# Designing a minibinder for a cyanobacterial HNH endonuclease family protein

The target is an HNH endonuclease family protein from Cyanophyceae.

Target sequence: MGEVKKETNSNNTLFNLKKVLRNYQGEKSWPSDDEFREGLIKKDIYSKNAKTNDRVKLILETIERRMTKEMVNTKDLTIEHIMPQNLTAEWQDMLGDNHEQIHKTWLHTLGNLTLTADNSGLSNKPFSDKVILFKDSNVSLNKYFSDKNVWNKEEIEKRANYLADLAIEIWSR

Starting binder: GDDDDDDDDDDELEELLDRLFNFIKSSLDDDDGDDEVAEIARAFVIVMFSPFDKEGFIEFARAFLRD

Modelled complex:
Amino acid sequence: MGEVKKETNSNNTLFNLKKVLRNYQGEKSWPSDDEFREGLIKKDIYSKNAKTNDRVKLILETIERRMTKEMVNTKDLTIEHIMPQNLTAEWQDMLGDNHEQIHKTWLHTLGNLTLTADNSGLSNKPFSDKVILFKDSNVSLNKYFSDKNVWNKEEIEKRANYLADLAIEIWSR
Amino acid sequence: GDDDDDDDDDDELEELLDRLFNFIKSSLDDDDGDDEVAEIARAFVIVMFSPFDKEGFIEFARAFLRD
């Protein structure tokens, strides 16, 4: 009778949620690590929808916590596109002749996203300028760029695979 | 073949995903050390990057998030 209320101790509710999510596995195969990796690398996860971006932020925060022993307060950080949403001529030159296709394919994927306190100061600045700000950051996601001279398709794919390795360790196990 | 009602289903799915996400966040913020909440967050993240049964998930989320 009163049991339709939300469970206060949560044990039965959480067990049932876990069971239902795993039941999708029964009729459809639970995603393999390879399917999860492909999504982590290729799926457009950023959008204009603020709710979607909150999910992206949680994902990036969780990867950040795995990458560092330091306690970094990520609550005030915002999502930053390394390759920017609006390409300048300098960005086009660095991406090369195929810059339009690279931008379309990789802009909103995990490998091109990070967290920063300086989003408005970064915008569509050249990658070399972004690296200067990233080097001063306490955020381990940003320290990744410290030894990078270019940001192109190859580098985005490398970062996507690096982050996917971490994500598989965090969530697939 | 259904109508153009797919847009309404997408809006409902997004709202239910947001409510489930906020529930997971709130449970983790309580810092209860609840491994079951962590397991559910793991499943949720994997589903975010993978195909899932939209219709089945909506029916589940309605039942789970009912207040």
């Amino acid at each position: 009778m009163g049991e339709v209320k939300k469970e206060t101790n949560s044990n039965n509710t959480l067990f049932n949620l876990k069971k239902v999510l795993r039941n999708y596995q029964g009729e459809k195969s639970w995603p393999s690590d390879d399917e999860f990796r492909e999504g982590l690398i290729k799926k457009d996860i950023y959008s204009k929808n603020a709710k979607t971006n909150d999910r992206v932020k949680l994902i990036l925060e969780t990867i950040e916590r795995r990458m560092t022993k330091e306690m970094v307060n990520t609550k005030d950080l915002t999502i930053e596109h390394i390759m920017p949403q609006n390409l300048t001529a300098e960005w086009q030159d660095m991406l090369g002749d195929n810059h339009e296709q690279i931008h379309k394919t990789w802009l909103h994927t995990l490998g091109n996203l990070t967290l920063t306190a300086d989003n408005s100061g970064l915008s569509n600045k050249p990658f070399s300028d972004k690296v200067i700000l990233f080097k001063d950051s306490n955020v381990s996601l940003n320290k990744y760029f410290s030894d990078k001279n270019v940001w192109n398709k190859e580098e985005i794919e490398k970062r996507a695979n690096y982050l996917a390795d971490l994500a598989i360790e965090i969530w697939s196990r | 073949g259904d109508d153009d009602d797919d847009d309404d289903d997408d809006d409902e799915l997004e709202e239910l995903l947001d409510r489930l996400f906020n529930f997971i966040k709130s449970s983790l913020d309580d810092d209860d050390g609840d491994d079951e909440v962590a397991e559910i967050a793991r499943a949720f993240v994997i589903v975010m990057f993978s195909p899932f049964d939209k219709e089945g998930f909506i029916e589940f989320a309605r039942a789970f998030l009912r207040d």

All structures and changes in binding described here are computational predictions, not measurements.

## Mutant 1

The starting binder, our first reference, receives p.Leu17Phe/p.Phe57Tyr. Its Leu17, in helix 1, rests against target Arg55, and Phe57, in helix 3, against target Tyr24. Predicted binding is essentially unchanged, and neither swap is kept. Phe17 still meets Arg55, while Tyr57 trades the Tyr24 contact for a hydrogen bond to target Lys43, apparently an even exchange.

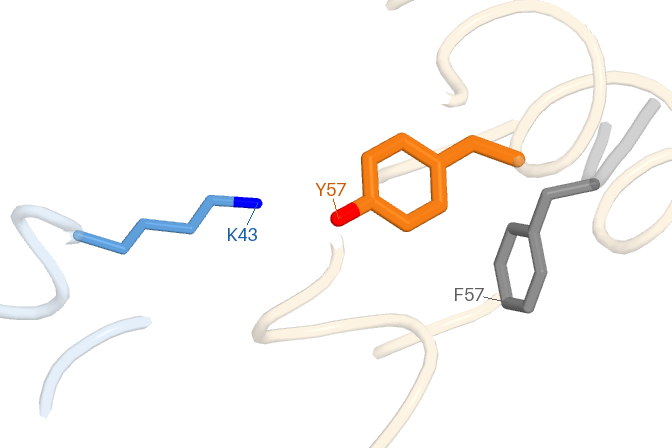
The p.Phe57Tyr swap near target Lys43, with the old binder laid onto the new pose, the old side chain gray, the new one orange and target residues blue. Only one of the repeated predictions is pictured each time, with dashes for its possible hydrogen bonds; some don't hold up in repeat predictions, and the text doesn't count them.

## Mutant 2

In p.Glu39Ile/p.Asp67Lys, the binder gives up a helix 2 glutamate salt-bridged to target Arg22 and a C-terminal aspartate with no steady partner. Predicted affinity rises, and this becomes the reference. Ile39 lies against target Leu14 and Lys18, and Lys67 grazes target Ser10. Binder Phe23 and Ile40 lose target Leu14, and binder Phe60 loses target Val20. Nonpolar packing at 39 may be worth more than the salt bridge, though either swap could be responsible.

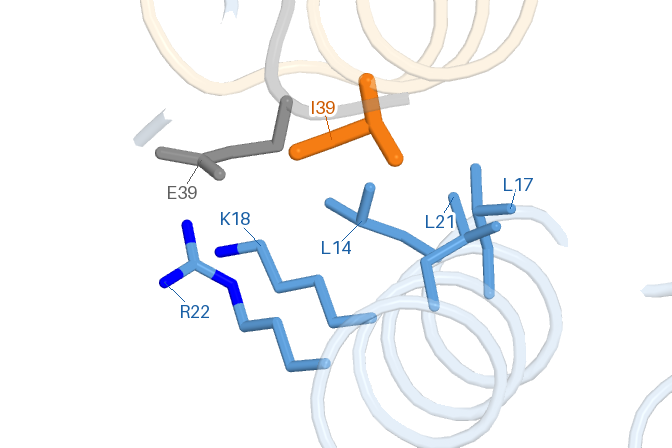
The p.Glu39Ile swap with target Leu14, Leu17, Lys18, Leu21 and Arg22.

## Mutant 3

Both swaps in p.Glu36Leu/p.Phe49Leu lie in binder helix 2. Glu36 only brushes target Ser10, Thr13 and Leu14, whereas Phe49 sits among target Phe36, Gly39, Leu40, Ile45 and Ile59. Predicted binding is reduced, with no reliable placement of the binder, so the reference stays. Leucine may underfill the hydrophobic site at 49, but the swap at 36 could also contribute.

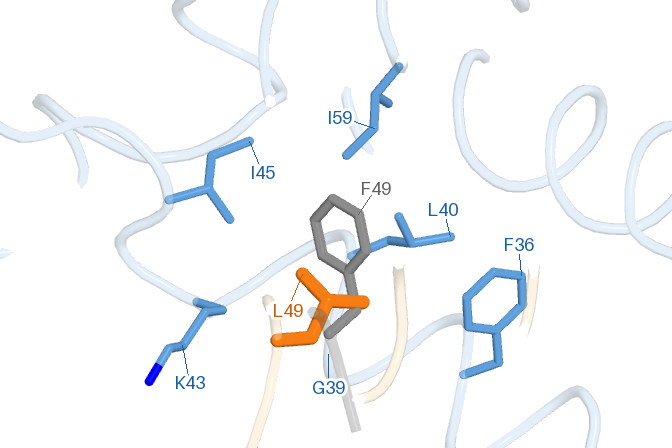
The p.Phe49Leu swap with target Phe36, Gly39, Leu40, Lys43, Ile45 and Ile59.

## Mutant 4

Binder Glu14, in helix 1, makes a salt bridge and a backbone hydrogen bond with target Arg55. Replacing it through p.Glu14Val is computed to be unfavorable, and the swap is dropped. The binding mode becomes uncertain. Valine cannot pair with arginine's charge and is a poorer helix former, either of which could explain the loss.

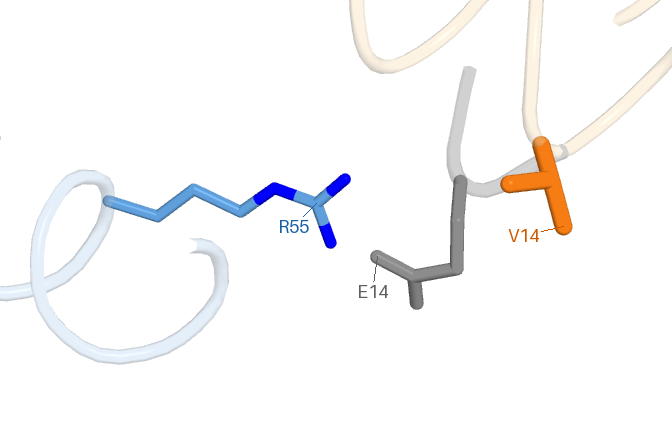
The p.Glu14Val swap beside target Arg55.

## Mutant 5

With p.Glu14Asp, the same binder partner of target Arg55 is shortened by one methylene. Predicted affinity holds about level, and the reference keeps its glutamate. Asp14 retains the salt bridge without the backbone hydrogen bond, while binder Leu28 picks up target Leu58 and binder Phe64 picks up target Thr13. Set beside valine, this suggests that the negative charge matters more than exact reach.

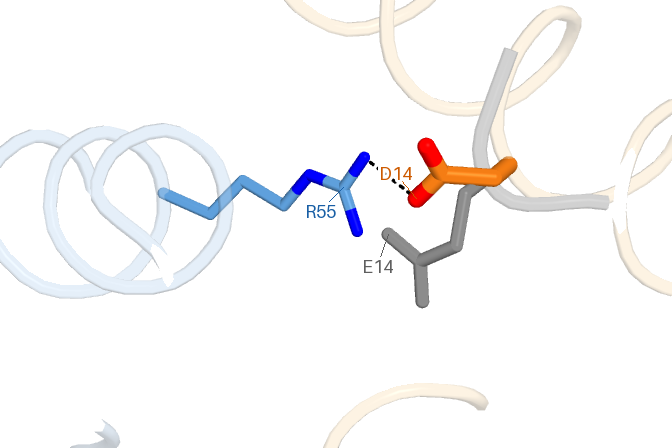
The p.Glu14Asp swap beside target Arg55.

## Mutant 6

The pair p.Glu14Met/p.Glu36Lys replaces two binder acids, one bridged to target Arg55 and the other at the edge of target Ser10, Thr13 and Leu14. Predicted affinity falls sharply, and the mutant is discarded. No dependable pose emerges. Losing the charge at 14 fits the valine result, although the charge reversal at 36 may add to the damage.

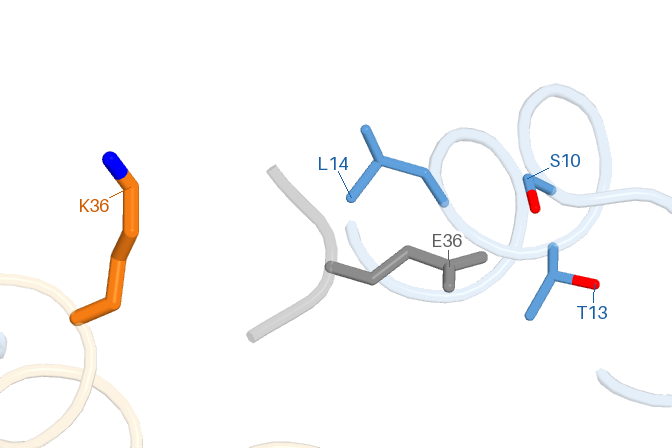
The p.Glu36Lys swap near target Ser10, Thr13 and Leu14, with the variant laid onto the earlier design's pose.

## Mutant 7

Next comes p.Leu17Trp/p.Val47Asp. Binder Leu17 leans on target Arg55, and Val47, in helix 2, makes a glancing contact with target Lys43. Predicted binding is reduced, so both swaps are left behind. The complex is too uncertain to read contacts from. Tryptophan may be too bulky where phenylalanine was tolerated, or aspartate may unsettle the helix by putting charge at a nonpolar position.

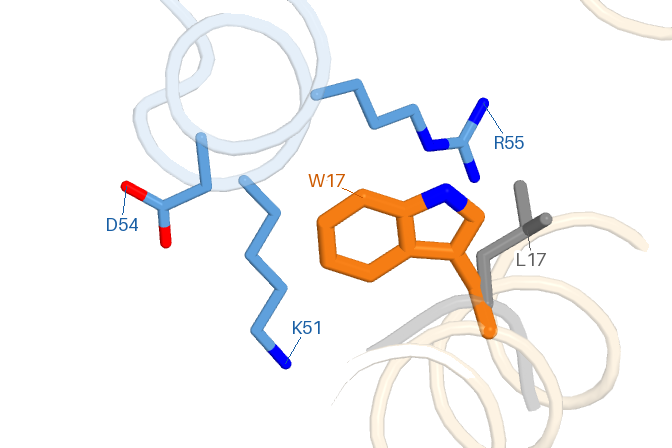
The p.Leu17Trp swap with target Lys51, Asp54 and Arg55.

## Mutant 8

In p.Glu36Lys/p.Phe49Tyr, the binder's charge near target Ser10, Thr13 and Leu14 is reversed, and a hydroxyl is added to the ring lying among target Phe36, Gly39, Leu40, Ile45 and Ile59. The combination is computed to be strongly unfavorable and is rejected. The binder finds no convincing position. Burying a hydroxyl could be costly, but Lys36 also appears in mutant 6, so tyrosine cannot be singled out.

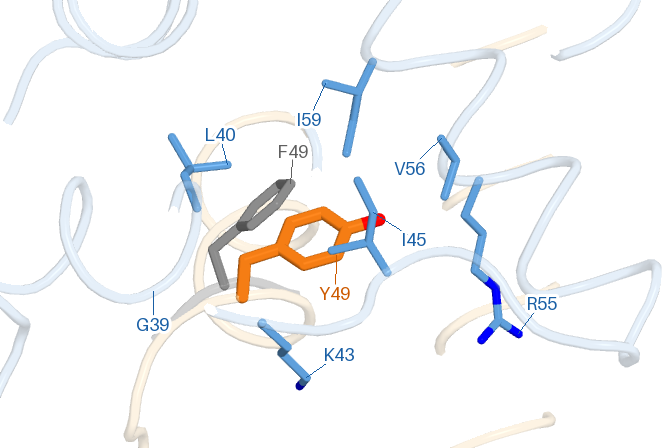
The p.Phe49Tyr swap with target Gly39, Leu40, Lys43, Ile45, Arg55, Val56 and Ile59.

## Mutant 9

The swaps p.Ile46Phe/p.Phe52Val alter a binder helix 2 residue touching target Trp30, Pro31 and Phe36, and a loop residue without a steady contact. Predicted binding is about unchanged, and the reference stands. Phe46 keeps all three partners, and Val52 reaches target Pro31. Binder Leu28 and Asp35 gain target Leu58 and Leu14, respectively, and binder Arg42 hydrogen-bonds to the backbone of target Ser172. The site at 46 seems to have room for a ring, but the extra contacts bring no clear benefit.

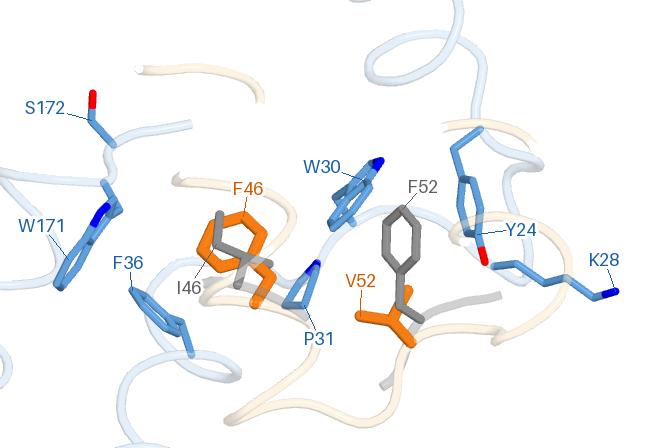
The p.Ile46Phe/p.Phe52Val swaps with target Tyr24, Lys28, Trp30, Pro31, Phe36, Trp171 and Ser172.

## Mutant 10

Here p.Asp34Glu/p.Phe49Thr lengthens a binder loop acid that has no regular partner and replaces the ring contacting target Phe36, Gly39, Leu40, Ile45 and Ile59. Predicted affinity decreases, and neither swap is retained. The pose is again unresolved. Small, polar threonine is the likelier cause, since it would leave the hydrophobic site poorly filled, though it is not tested alone.

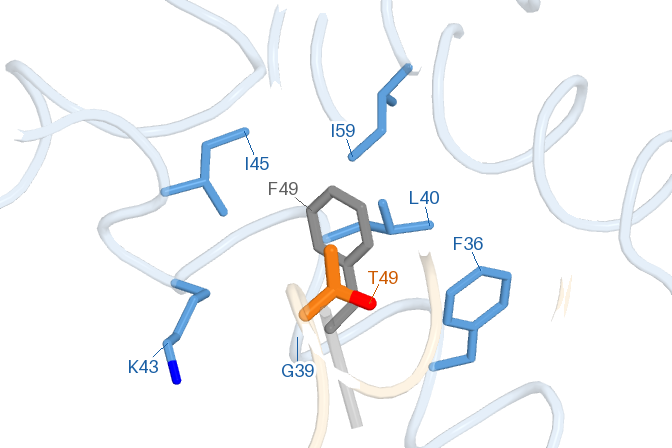
The p.Phe49Thr swap with target Phe36, Gly39, Leu40, Lys43, Ile45 and Ile59.

## Mutant 11

Binder Ser50, in the loop after helix 2, sits against target Pro31. With p.Ser50Glu, predicted affinity falls, so serine stays. Glu50 merely skims target Glu35, Phe36 and Gly39. Binder Phe49 exchanges target Phe36 for Lys43, and binder Arg42 gains a salt bridge to target Asp33. A longer acid near Glu35 probably brings repulsion and disturbs the neighboring packing, outweighing that new bridge.

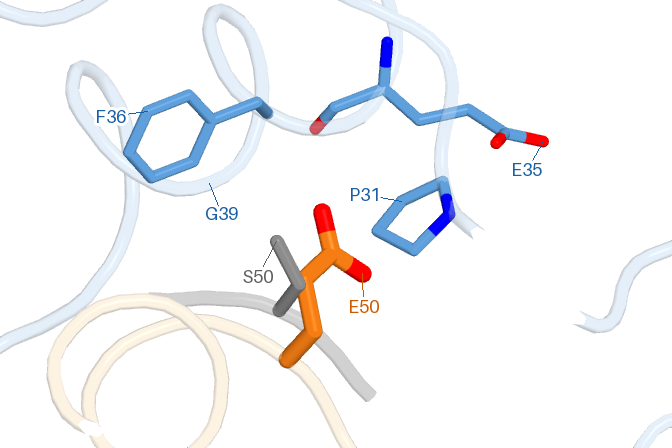
The p.Ser50Glu swap with target Pro31, Glu35, Phe36 and Gly39.

## Mutant 12

The swap p.Phe21Tyr adds a hydroxyl to a binder helix 1 ring that lies across target Asp54, Arg55 and Leu58. Predicted binding is improved, and this mutant takes over as the reference. Tyr21 has the same three partners, so the contacts do not explain the gain. A hydroxyl may simply suit these partly charged surroundings.

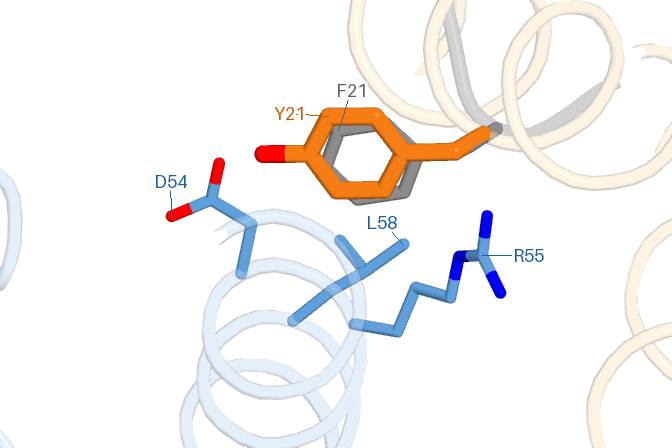
The p.Phe21Tyr swap with target Asp54, Arg55 and Leu58.

## Mutant 13

Two isoleucines in binder helix 2 change in p.Ile39Met/p.Ile46Met. In the reference, Ile39 touches target Leu14, and Ile46 touches target Trp30, Pro31 and Phe36. The pair is computed to be unfavorable and is not adopted. Met39 spreads over target Leu14, Leu17, Lys18 and Trp30, and binder Leu28 gains target Leu58, but Met46 loses Trp30. Flexible methionines may fit less snugly despite their reach, although the two effects cannot be separated.

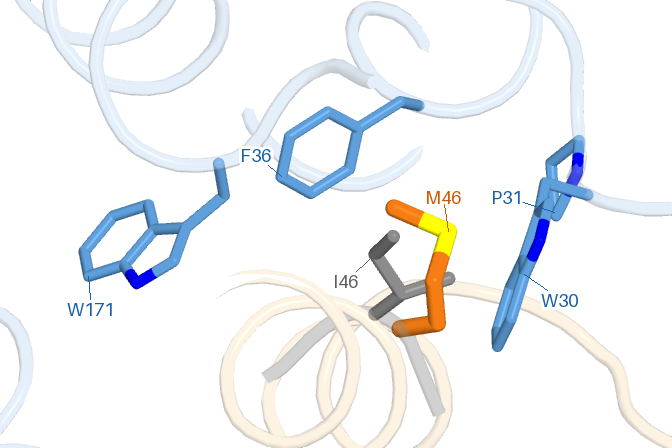
The p.Ile46Met swap with target Trp30, Pro31, Phe36 and Trp171.

## Mutant 14

In p.Ala41Gly/p.Gly56Phe, both original binder residues make only faint contact: Ala41, in helix 2, with target Trp171, and Gly56, in helix 3, with target Val20 and Tyr24. Predicted affinity increases, giving a new reference. Gly41 remains marginal, while Phe56 settles against target Val20, Leu21, Tyr24 and Trp30.

The pose also shifts. Binder Lys25 gains target Leu58, and binder Leu28 gains target Glu61 and Thr62. Meanwhile, binder Met48 loses its backbone hydrogen bond to target Lys43, and binder Phe49 loses target Phe36. Covering a hydrophobic patch with Phe56 is a plausible explanation, but Gly41 and the repositioning may share the credit.

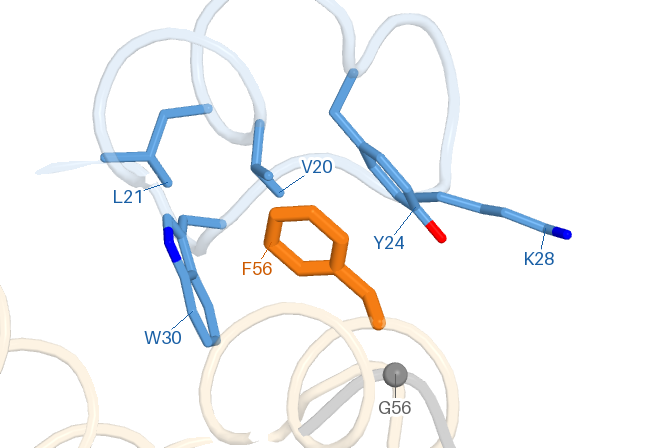
The p.Gly56Phe swap with target Val20, Leu21, Tyr24, Lys28 and Trp30.

## Mutant 15

Binder Phe60, a turn further along helix 3, contacts target Leu17 and Leu21. Predicted binding is reduced by p.Phe60Tyr, which is set aside. Tyr60 keeps Leu17 but leaves Leu21 for target Val20 and Tyr24. Binder Glu36 and Ile40 gain target Leu14, while binder Leu28, Asp35 and Ala43 lose target Glu61, Leu14 and Trp30, respectively. Unlike the site at 21, this one is lined with leucines, which probably accommodate a hydroxyl poorly.

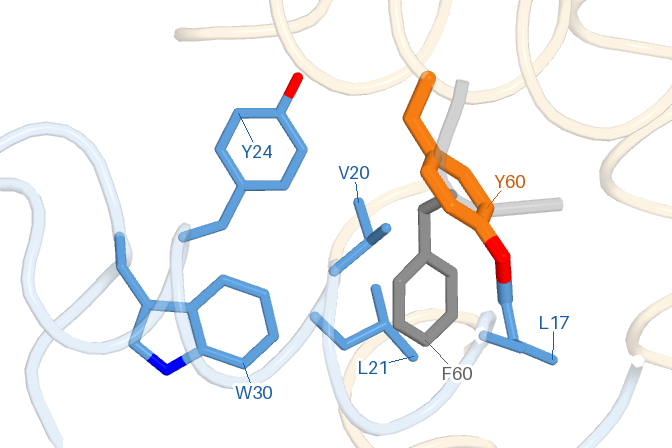
The p.Phe60Tyr swap with target Leu17, Val20, Leu21, Tyr24 and Trp30.

## Mutant 16

With p.Phe56Trp, the binder presents a larger ring where it meets target Val20, Leu21, Tyr24 and Trp30. Predicted affinity shows no clear change, and phenylalanine is retained. Trp56 keeps all of those partners except Val20, and binder Ser50 loses target Pro31. The patch appears to accept either aromatic without rewarding extra bulk.

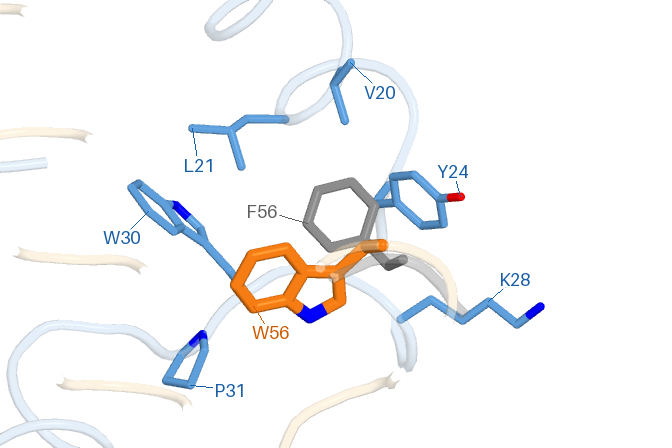
The p.Phe56Trp swap with target Val20, Leu21, Tyr24, Lys28, Trp30 and Pro31.

## Mutant 17

The pair p.Glu14Arg/p.Arg42Ala changes two charged binder residues. Glu14 bridges to target Arg55. Arg42, in helix 2, bridges to target Asp33, hydrogen-bonds to the backbone of target Trp171 and lies against target Phe36, Trp171 and Arg173, close to the last one's like charge. Predicted affinity falls steeply, and the reference is kept. No trustworthy complex is obtained. Arg14 would be expected to repel Arg55, and alanine cannot replace the polar bonds of Arg42, so both may contribute.

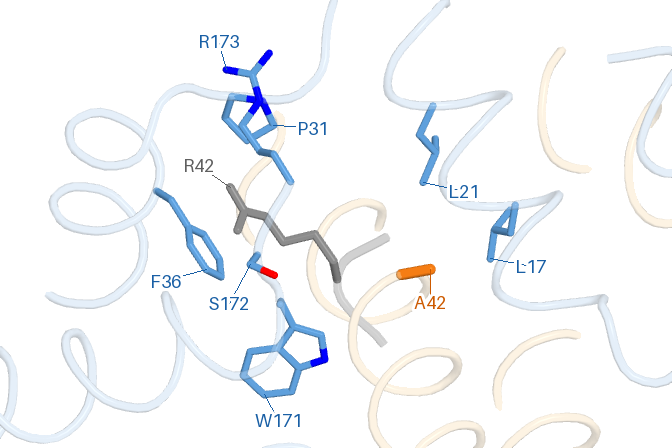
The p.Arg42Ala swap with target Leu17, Leu21, Pro31, Phe36, Trp171, Ser172 and Arg173.

## The resulting design

The best design is mutant 14, carrying p.Phe21Tyr/p.Glu39Ile/p.Ala41Gly/p.Gly56Phe/p.Asp67Lys. Its predicted binding is greatly improved over the start, and its interface is modelled with confidence.

Final binder: GDDDDDDDDDDELEELLDRLYNFIKSSLDDDDGDDEVAIIGRAFVIVMFSPFDKEFFIEFARAFLRK

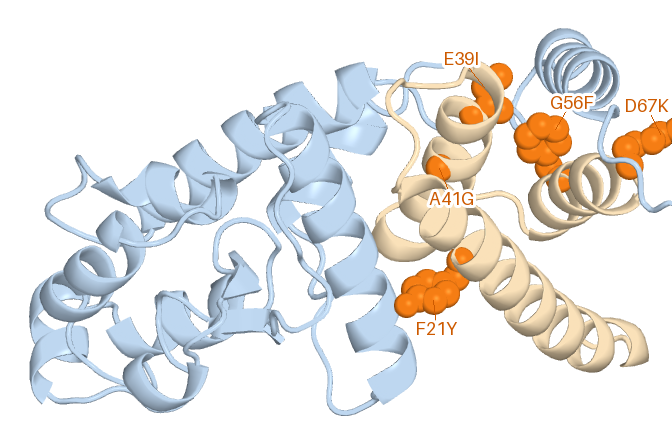
The whole final complex, with the target pale blue, the binder pale orange and side chains that differ from the start as orange spheres.

## What this target wants

Along binder helix 1, the predictions favor an acid at 14, either glutamate or aspartate, facing target Arg55. Binder Asp18 adds salt bridges to target Lys51 and Arg55, and tyrosine is preferred to phenylalanine at 21. Further along, binder Ile24, Lys25 and Leu28 cover target Leu58, and binder Asp29 pairs with target Arg65.

On helix 2, they favor a broad hydrophobic face. Binder Ile39 meets target Lys18, isoleucine or phenylalanine at 46 covers target Trp30, Pro31 and Phe36, and binder Phe44, Val45, Met48 and Phe49 gather around target Ile59. Phe49 and Arg42, which links target Asp33 and Trp171, look worth preserving, although each is only ever replaced alongside another swap.

On helix 3, the favored side chains are aromatic: phenylalanine or tryptophan at 56 against target Leu21, Tyr24 and Trp30, and phenylalanine at 60 against target Leu17 and Leu21.

The predictions argue against losing the acid at binder position 14, placing glutamate at 50 or adding a hydroxyl at 60. On the weaker evidence of paired swaps, they also disfavor lysine at 36, methionines at 39 and 46, and Trp17 with Asp47.